# Reshaping a minibinder for a Thermotogaceae C_GCAxxG_C_C family protein

The target, a C_GCAxxG_C_C family protein from a Thermotogaceae bacterium, or possibly one domain of it: MQITVVNRALSLFSEGYSCSQSVALAFLENSLPPSVVAALSASFGGGMGRSGQTCGAISGAVMVIGYYYGQRVPFEAEKKERAYGLVQQWVKAFNAEFGHTTCNGLIGVDVADEAQRARAREQGLFDARCPRFVQRAAELTHQLLIKHPIAYPR

The starting minibinder, 67 residues long: GDDAELEALLNSAEMREDFPEARELVERSKNPEAKRRFLRLTRKAIDGESTSEDLAAYIEDRRILAQ

The two are predicted to dock like this:
């Protein structure tokens, strides 16, 4: 009856949320105000606002890892180093599966170039590929959260 | 739930290899109902069946048990 957290991310993506919003909301909407989560994650689509950089699904996952494990005040070195290590493991797993971590690499065009982006969209490359990136990012994030004790009380 | 199924989970290779901290927390707990509740959430998580609410509850119960 109830939707899994991974399927929640995919459902949000199908409703028109960005890949970064979809991952961040799926994991944080019951811990933080959803409007705040959506706002903070809003501009990472298209690899940081269509600059073709880091995939938005990765950025969304990194926000989730940061919320649960990261430094919240200066000089919490153990939390900072642990969170960075978890991000490194997460990114390594994603990259091992897809061979790329940037929107440009994952789609195969320069997303910042309007003509190339339009051609990729007409060819259906975003629709064919990005749901899988969202799905896998949510799966990796879920596995990370269940295996590693969190740094903060709620 | 089924106590035999939850005990099988606790003794499983998955718990020993992938969730050693969670296994230790369960083994040292003296509250049978808290152990069952946490193991049920763990089963859902391992099987990829957690809702967002289940995951939040799993994270909270793990934190409480670690105290």
């Amino acid at each position: 009856m109830q939707i899994t957290v991974v399927n929640r991310a995919l459902s949000l993506f199908s409703e028109g949320y960005s890949c970064s919003q979809s991952v961040a909301l799926a994991f944080l909407e019951n811990s933080l105000p959803p409007s705040v989560v959506a706002a903070l994650s809003a501009s990472f689509g298209g690899g940081m606002g269509r600059s073709g950089q880091t995939c938005g699904a990765i950025s969304g996952a990194v926000m989730v890892i940061g919320y649960y494990y990261g430094q919240r005040v200066p000089f919490e070195a153990e939390k900072k180093e642990r969170a960075y290590g978890l991000v490194q493991q997460w990114v390594k797993a994603f990259n091992a599966e897809f061979g790329h971590t940037t929107c440009n690499g994952l789609i195969g065009v320069d997303v910042a170039d309007e003509a190339q982006r339009a051609r990729a969209r007409e060819q259906g490359l975003f629709d064919a590929r990005c749901p899988r990136f969202v799905q896998r990012a949510a799966e990796l994030t879920h596995q990370l959260l269940i295996k590693h004790p969190i740094a903060y009380p709620r | 739930g089924d106590d035999a199924e939850l005990e099988a989970l606790l003794n499983s290779a998955e718990m020993r290899e992938d969730f050693p901290e969670a296994r230790e927390l369960v083994e040292r707990s003296k509250n049978p109902e808290a152990k069952r509740r946490f193991l049920r959430l763990t089963r859902k998580a391992i099987d990829g069946e957690s809702t967002s609410e289940d995951l939040a509850a799993y994270i909270e119960d793990r934190r409480i048990l670690a105290q």

The site spans both ends of the target chain and nearby helices. The target's helices supply hydrophobic V5, F27, L145 and I146, along with the more polar T4, N30, Y68, R82 and H142, and its C-terminal loop adds H148, P149, I150 and P153. All structures and outcomes here are model predictions, untested by experiment.

Each step applies substitutions to the baseline, the best design so far. Residues belong to the binder unless marked as the target's.

## The binder's helix 5 and the loops at 19 and 48–51

What follows from G48Q/E53F/E60D, which gives a loop glycine a side chain and, in helix 5, makes one glutamate aromatic and shortens another?

The variant underperforms in silico. The model cannot confidently place either it or the starting design on the target, so contacts offer no explanation.

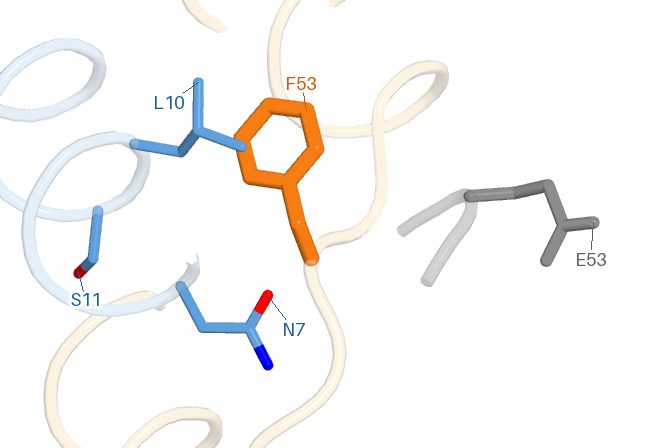
E53F near target N7, L10 and S11, with the old binder overlaid on the new pose, the old side chain gray, the new one orange and target residues blue. Here and below, any dashes link polar atoms that lie close in one sampled model; the description keeps to bonds found in a majority of the models.

How does D18T/F19W/Y58S fare, removing a charge from helix 2, enlarging a loop aromatic and taking a ring from helix 5?

By the model, it is less likely to bind than the baseline. Its placement stays uncertain, and the loss cannot be assigned to any one substitution.

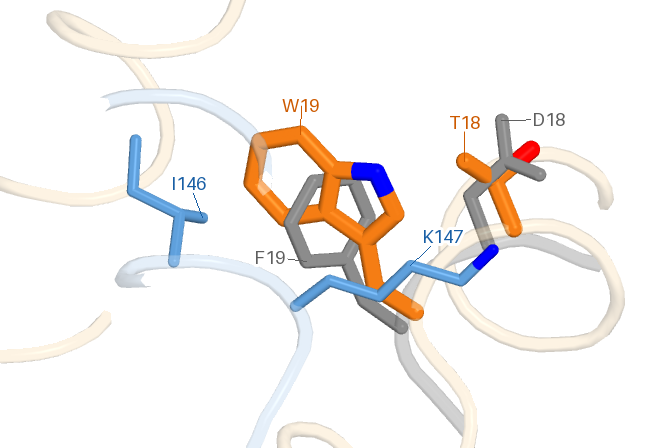
F19W and D18T beside target I146 and K147.

What if F19Y/T51I/Y58H adds a hydroxyl to one loop, makes another more hydrophobic and puts a smaller ring on helix 5?

The combination is predicted to be damaging. Rings remain at both 19 and 58, but no dependable interface emerges.

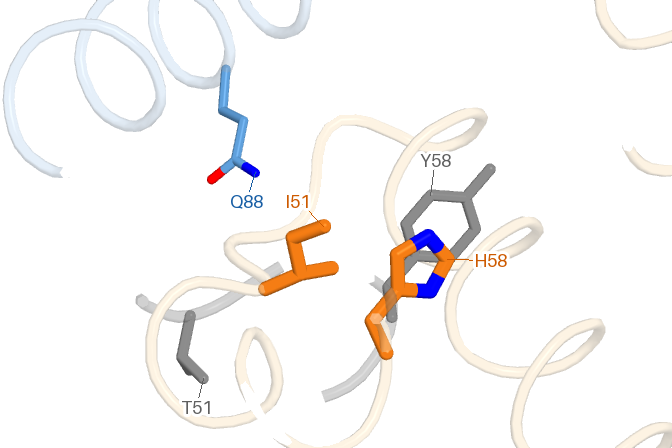
T51I and Y58H with target Q88, the old binder overlaid on the new pose.

What comes of redistributing charge with F19K/S52E/E53K, in the loop at 19 and early in helix 5?

This step underperforms in silico. Charged side chains generally need well-placed partners to help, and without a settled pose none can be identified.

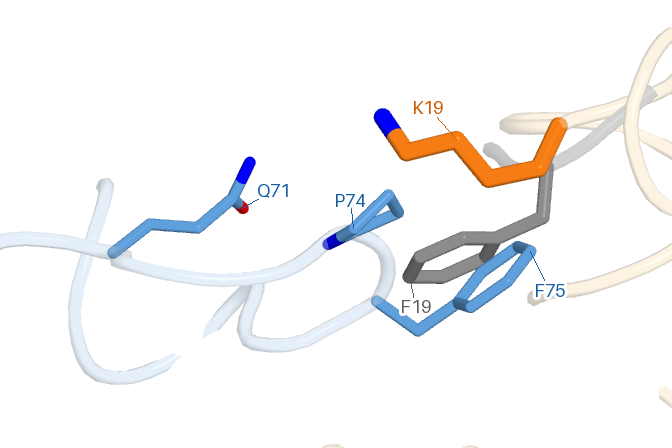
F19K with target Q71, P74 and F75, the old binder superposed on the new pose.

How do the shorter side chains of F19D/E21D/L55V behave in the loop, helix 3 and helix 5, respectively?

They make binding less likely, by the model. Aspartate and valine suit helices less well than glutamate and leucine, a possible cost, but there is no reliable complex to inspect.

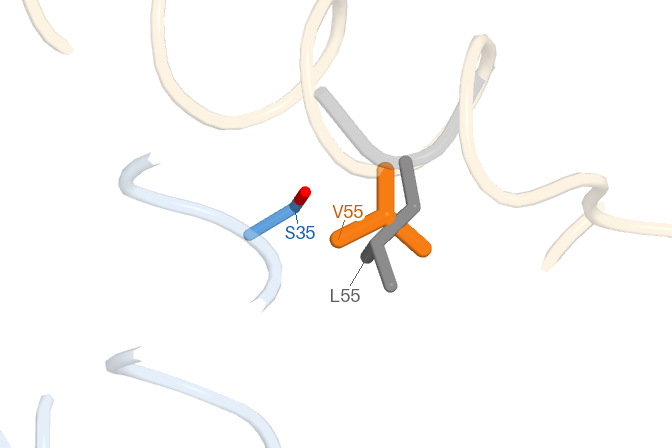
L55V near target S35, with the old binder superposed on the new pose.

What is the effect of Y58F/R62K/R63K, which removes a hydroxyl from helix 5 and exchanges two of its arginines for lysines?

It is predicted to be damaging. Charge and aromatic character are preserved, and the docking is too uncertain to show what matters.

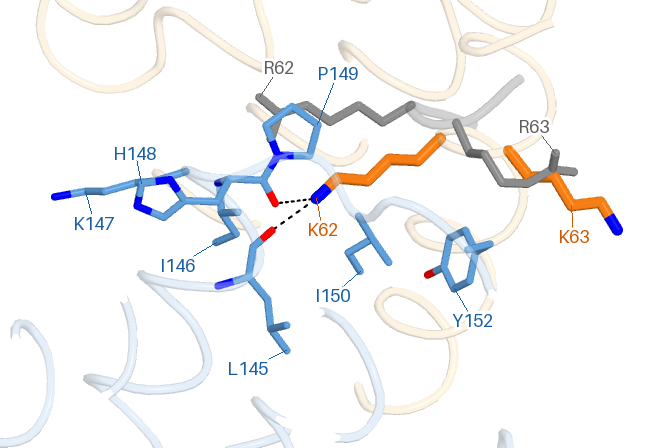
R62K and R63K alongside target L145 through I150 and Y152.

What happens when E49P/S52T/L55I puts proline in the loop and two beta-branched residues in helix 5?

The design underperforms in silico, leaving the starting sequence as the baseline. All three residues restrict the backbone, but no credible pose links that to the result.

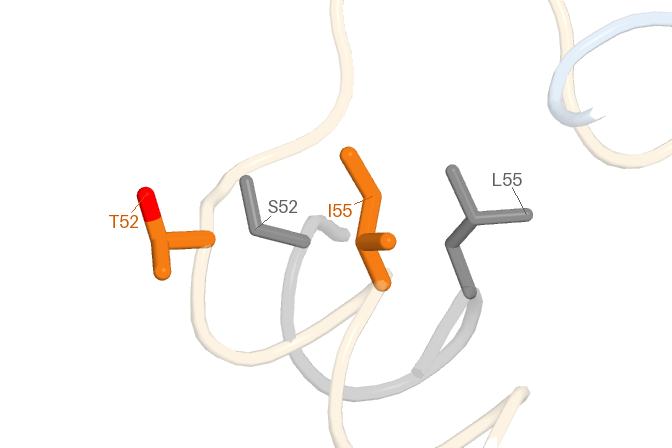
L55I and S52T, with the old binder overlaid on the new pose and no target residue near enough to draw.

## The target's V5–F27 patch and C-terminal stretch

How does A22V/E33D/L55I compare, enlarging a helix 3 residue, shortening a helix 4 acid and moving a side-chain branch in helix 5?

It outperforms the start by a wide margin in silico, and all three substitutions enter the baseline. The binder now docks confidently: I55 rests against target V5 and F27, V22 grazes target I146, K147 and P149, and D33 has no lasting contact. Hydrophobic contact at two separate spots may settle the orientation. L55I also appears in the previous step, so it does not guarantee a gain.

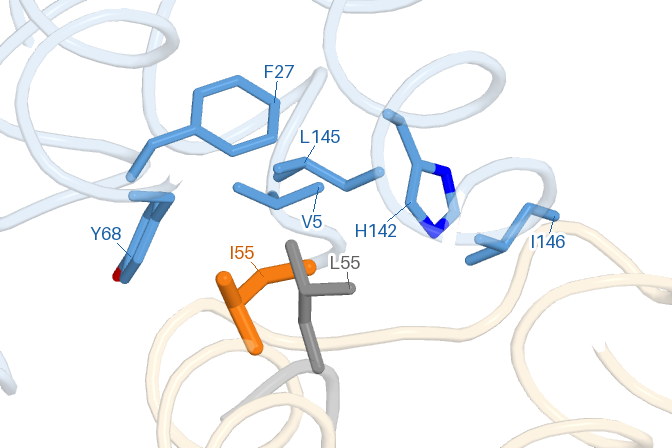
L55I among target V5, F27, Y68, H142, L145 and I146.

What if V22A/I55L/A57G reverses two of those substitutions and places glycine in helix 5?

Binding becomes far less likely, by the model. The defined pose seen with V22 and I55 disappears. A57 has no steady partner on the target, though glycine could loosen its helix; this step cannot separate that effect from the reversals.

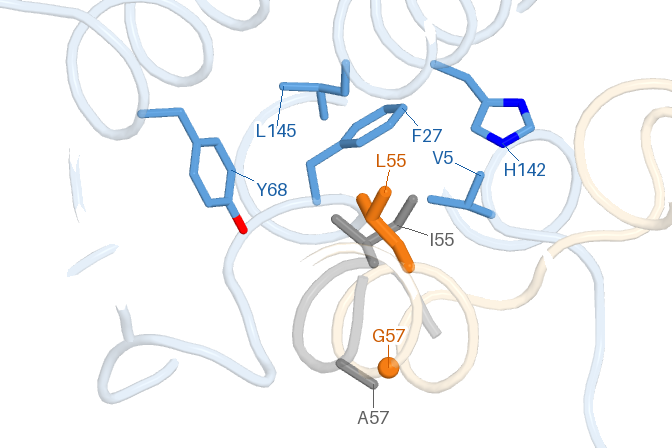
I55L and A57G with target V5, F27, Y68, H142 and L145.

What does A45M/E49L/S52N do, with larger residues in helices 4 and 5 and a hydrophobic one in the loop between them?

It is predicted to be severely damaging. In the baseline, A45 sits against target I146, E49 brushes target T4, and S52 hydrogen-bonds to the backbone of target A26. The variant has no reliable placement, perhaps because 45 and 52 lie too close to the target for extra bulk.

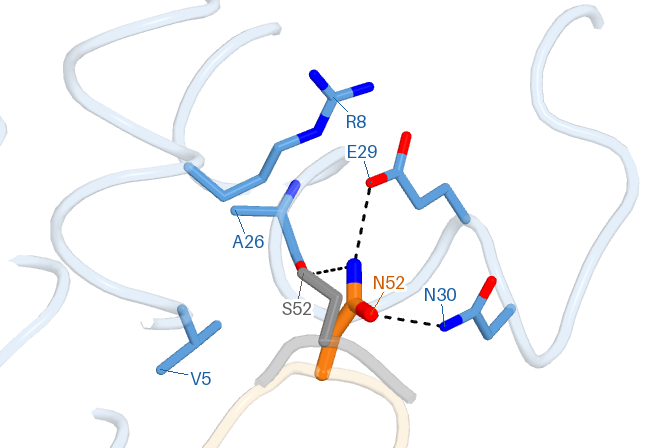
S52N near target V5, R8, A26, E29 and N30.

How does the interface respond to E49V/S50K/I55V, which makes that loop more positive and trims the helix 5 isoleucine?

The variant underperforms badly in silico and loses its defined pose. Beforehand, S50 makes a backbone-to-backbone hydrogen bond with target V5, and both hydrogen-bonds to and rests on target H142. Lysine may fit poorly there, while valine at 55 may cover less of target V5 and F27.

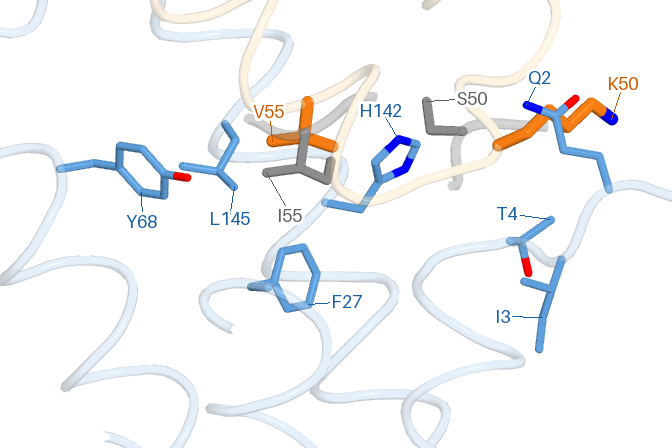
S50K and I55V with target residues including T4, F27, Y68 and H142.

What results from E21Q/I59V/R62Y, which neutralizes a charge on each of helices 3 and 5 and shortens an isoleucine in the latter?

By the model, the design is much less likely to bind, and its placement becomes uncertain. Baseline E21 forms a salt bridge with target R82 and a hydrogen bond with target H148. I59 lies against target Y68 and I150, and R62 hydrogen-bonds to the target backbone at L145 and H148. Glutamine cannot keep the salt bridge and valine offers less surface, but any of the three substitutions could be responsible.

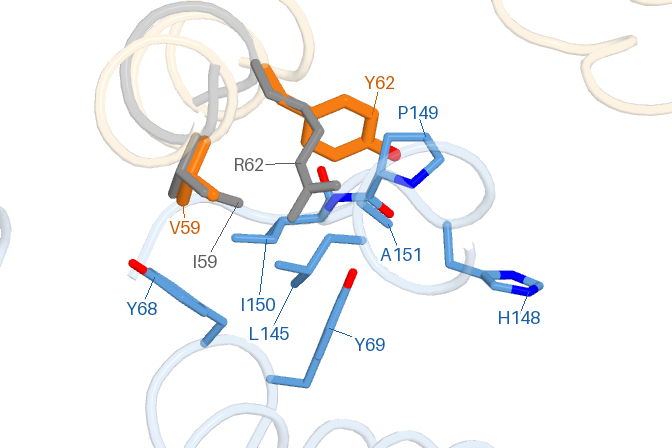
R62Y and I59V near target Y68, L145, H148, P149 and I150, with the variant overlaid on the earlier pose.

What about K44R/I59L/Q67M, a like-charge swap in helix 4, an isomer swap in helix 5 and a new terminal residue?

This set is predicted to be damaging. R44 skims target Q2 just as lysine does, and position 67 stays free of steady contact. L59 keeps target Y68 but loses target I150, which suggests that side-chain shape at 59 contributes.

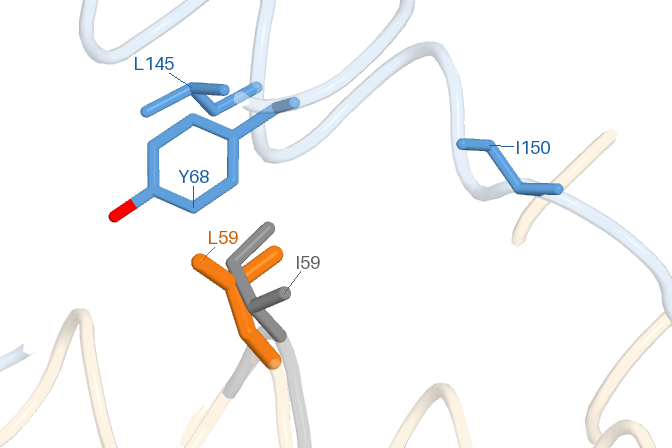
I59L beside target Y68, L145 and I150.

## The surface around target H142, I146 and P149

What happens when I55L/A57G/R62A restores leucine, introduces glycine and cuts back an arginine, all in helix 5?

The result strongly outperforms the baseline in silico and replaces it. The binder shifts, and L55 reaches target H142 as well as V5 and F27. A62 still rests on target P149 but gives up arginine's hydrogen bonds to the target backbone and its contact with target I150. Position 57 remains without a steady partner.

Elsewhere, E21 gains packing against target H148, F38 meets target P149, and the A45 backbone hydrogen-bonds to target H142. S50 loses its bond to target V5 and its hold on target H142. Removing the long arginine may allow a better overall fit. However, the earlier I55L/A57G variant differs from this one at both 22 and 62, so neither position earns sole credit.

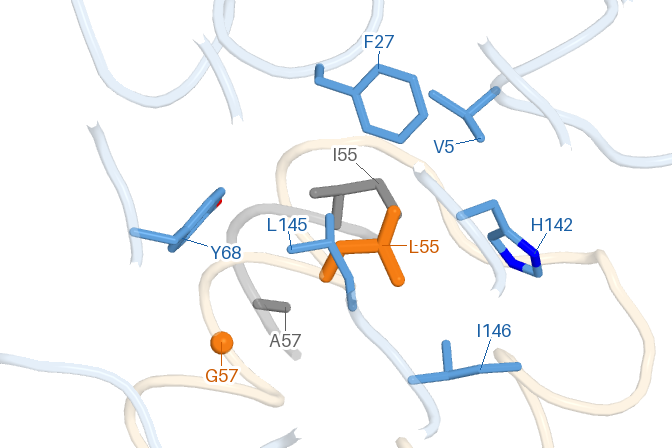
I55L and A57G among target V5, F27, Y68, H142, L145 and I146.

How does D47N/S50L/Y58L fare, neutralizing a helix 4 acid and placing leucines in the loop and helix 5?

It is far less likely to bind, by the model. Y58 hydrogen-bonds to the backbone of target I146 and lies against target I146 and P149, whereas L58 only grazes the former. N47 loses light contact with target M1 and Q2, S52 leaves target F27, and L55 trades target H142 for L145. L50 regains the backbone bond to target V5 and packing on target H142, but these apparently cannot offset the losses.

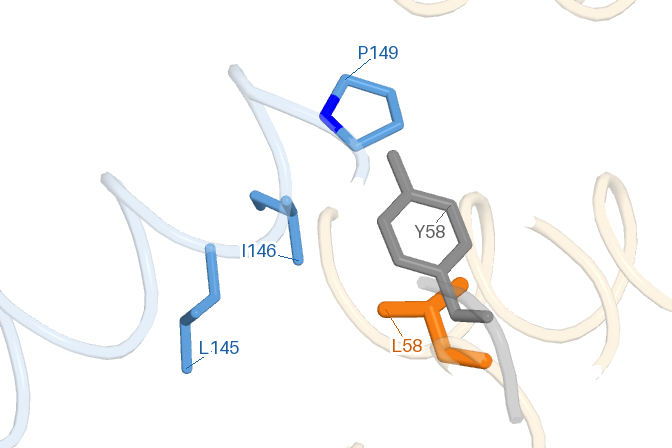
Y58L beside target L145, I146 and P149.

What follows if G48Y/I59V/A62R puts a ring in the loop, shortens residue 59 and returns arginine to helix 5?

The effect is predicted to be highly damaging, and no trustworthy pose remains. In the baseline, the G48 backbone hydrogen-bonds with target T4, I59 contacts target Y68 and L145, and A62 meets target P149. Tyrosine may obstruct glycine's close approach, valine may underfill its space, and arginine may oppose the shifted fit.

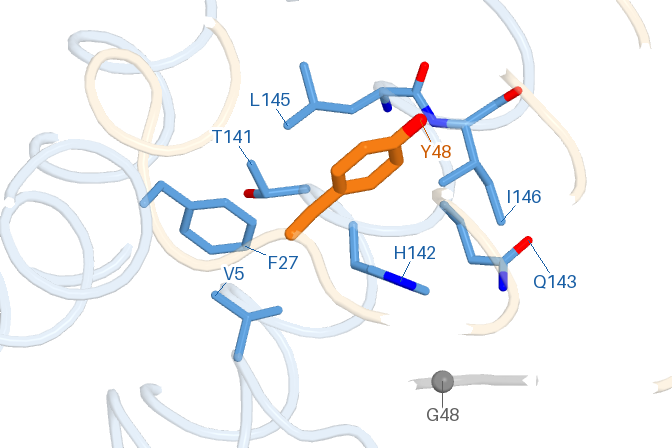
G48Y with target residues including V5, F27, H142 and I146, the variant overlaid on the earlier pose.

What does A45I/L55Y/R63K do, enlarging contact residues in helices 4 and 5 and exchanging one basic residue for another?

It underperforms heavily in silico. I45 keeps target I146 but loses the backbone bond to target H142. Y55 hydrogen-bonds to that histidine and packs against target V5, F27 and L145. K63 contacts target Y152 in place of P153, the A56 backbone gains a bond to target Y68, and E53 leaves target N30. Added bulk may disturb the fit, though this mix of gains and losses does not clearly explain so large a drop.

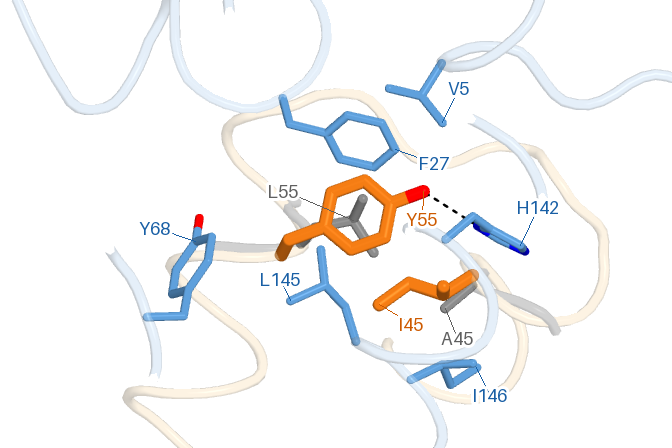
L55Y and A45I among target V5, F27, Y68, H142, L145 and I146.

## The whole interface

The best design carries A22V/E33D/A57G/R62A, has its original leucine at 55, and far outperforms the start in silico: GDDAELEALLNSAEMREDFPEVRELVERSKNPDAKRRFLRLTRKAIDGESTSEDLAGYIEDARILAQ

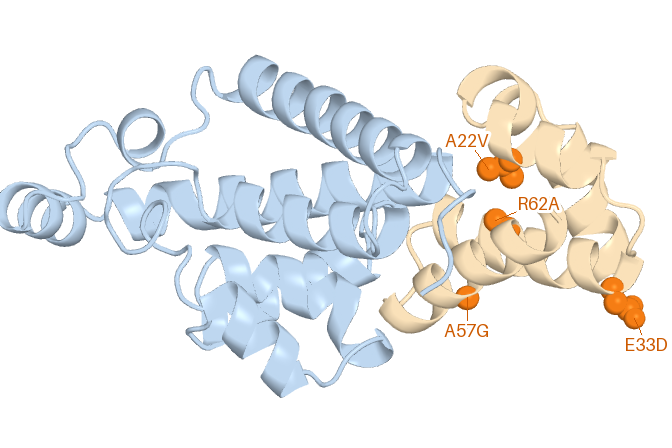
The final complex, with the target pale blue, the binder pale orange and side chains that differ from the start as orange spheres.

The predictions favor a hydrophobic face on helix 5: leucine at 55 against target V5, F27 and H142, isoleucine at 59 against target Y68 and L145, and tyrosine at 58, which combines packing with a hydrogen bond to the backbone of target I146. Nonpolar F19, V22, L25, F38 and A62 cover the target's stretch from I146 to I150, with valine at 22 and alanine at 62 favored in combination.

Around that core, the model favors glutamate at 21 for target R82 and H148, and arginine at 63 beside target P153. Small residues suit the close approaches: A45 at target H142 and I146, G48 at target T4, and S52 at target F27 and N30.

Because the substitutions come in groups, these individual preferences are inferences. With that limit, the predictions argue against adding bulk at 45, 48 or 52, using valine or tyrosine at 55, shortening or rebranching I59, replacing Y58, and removing the charge at 21.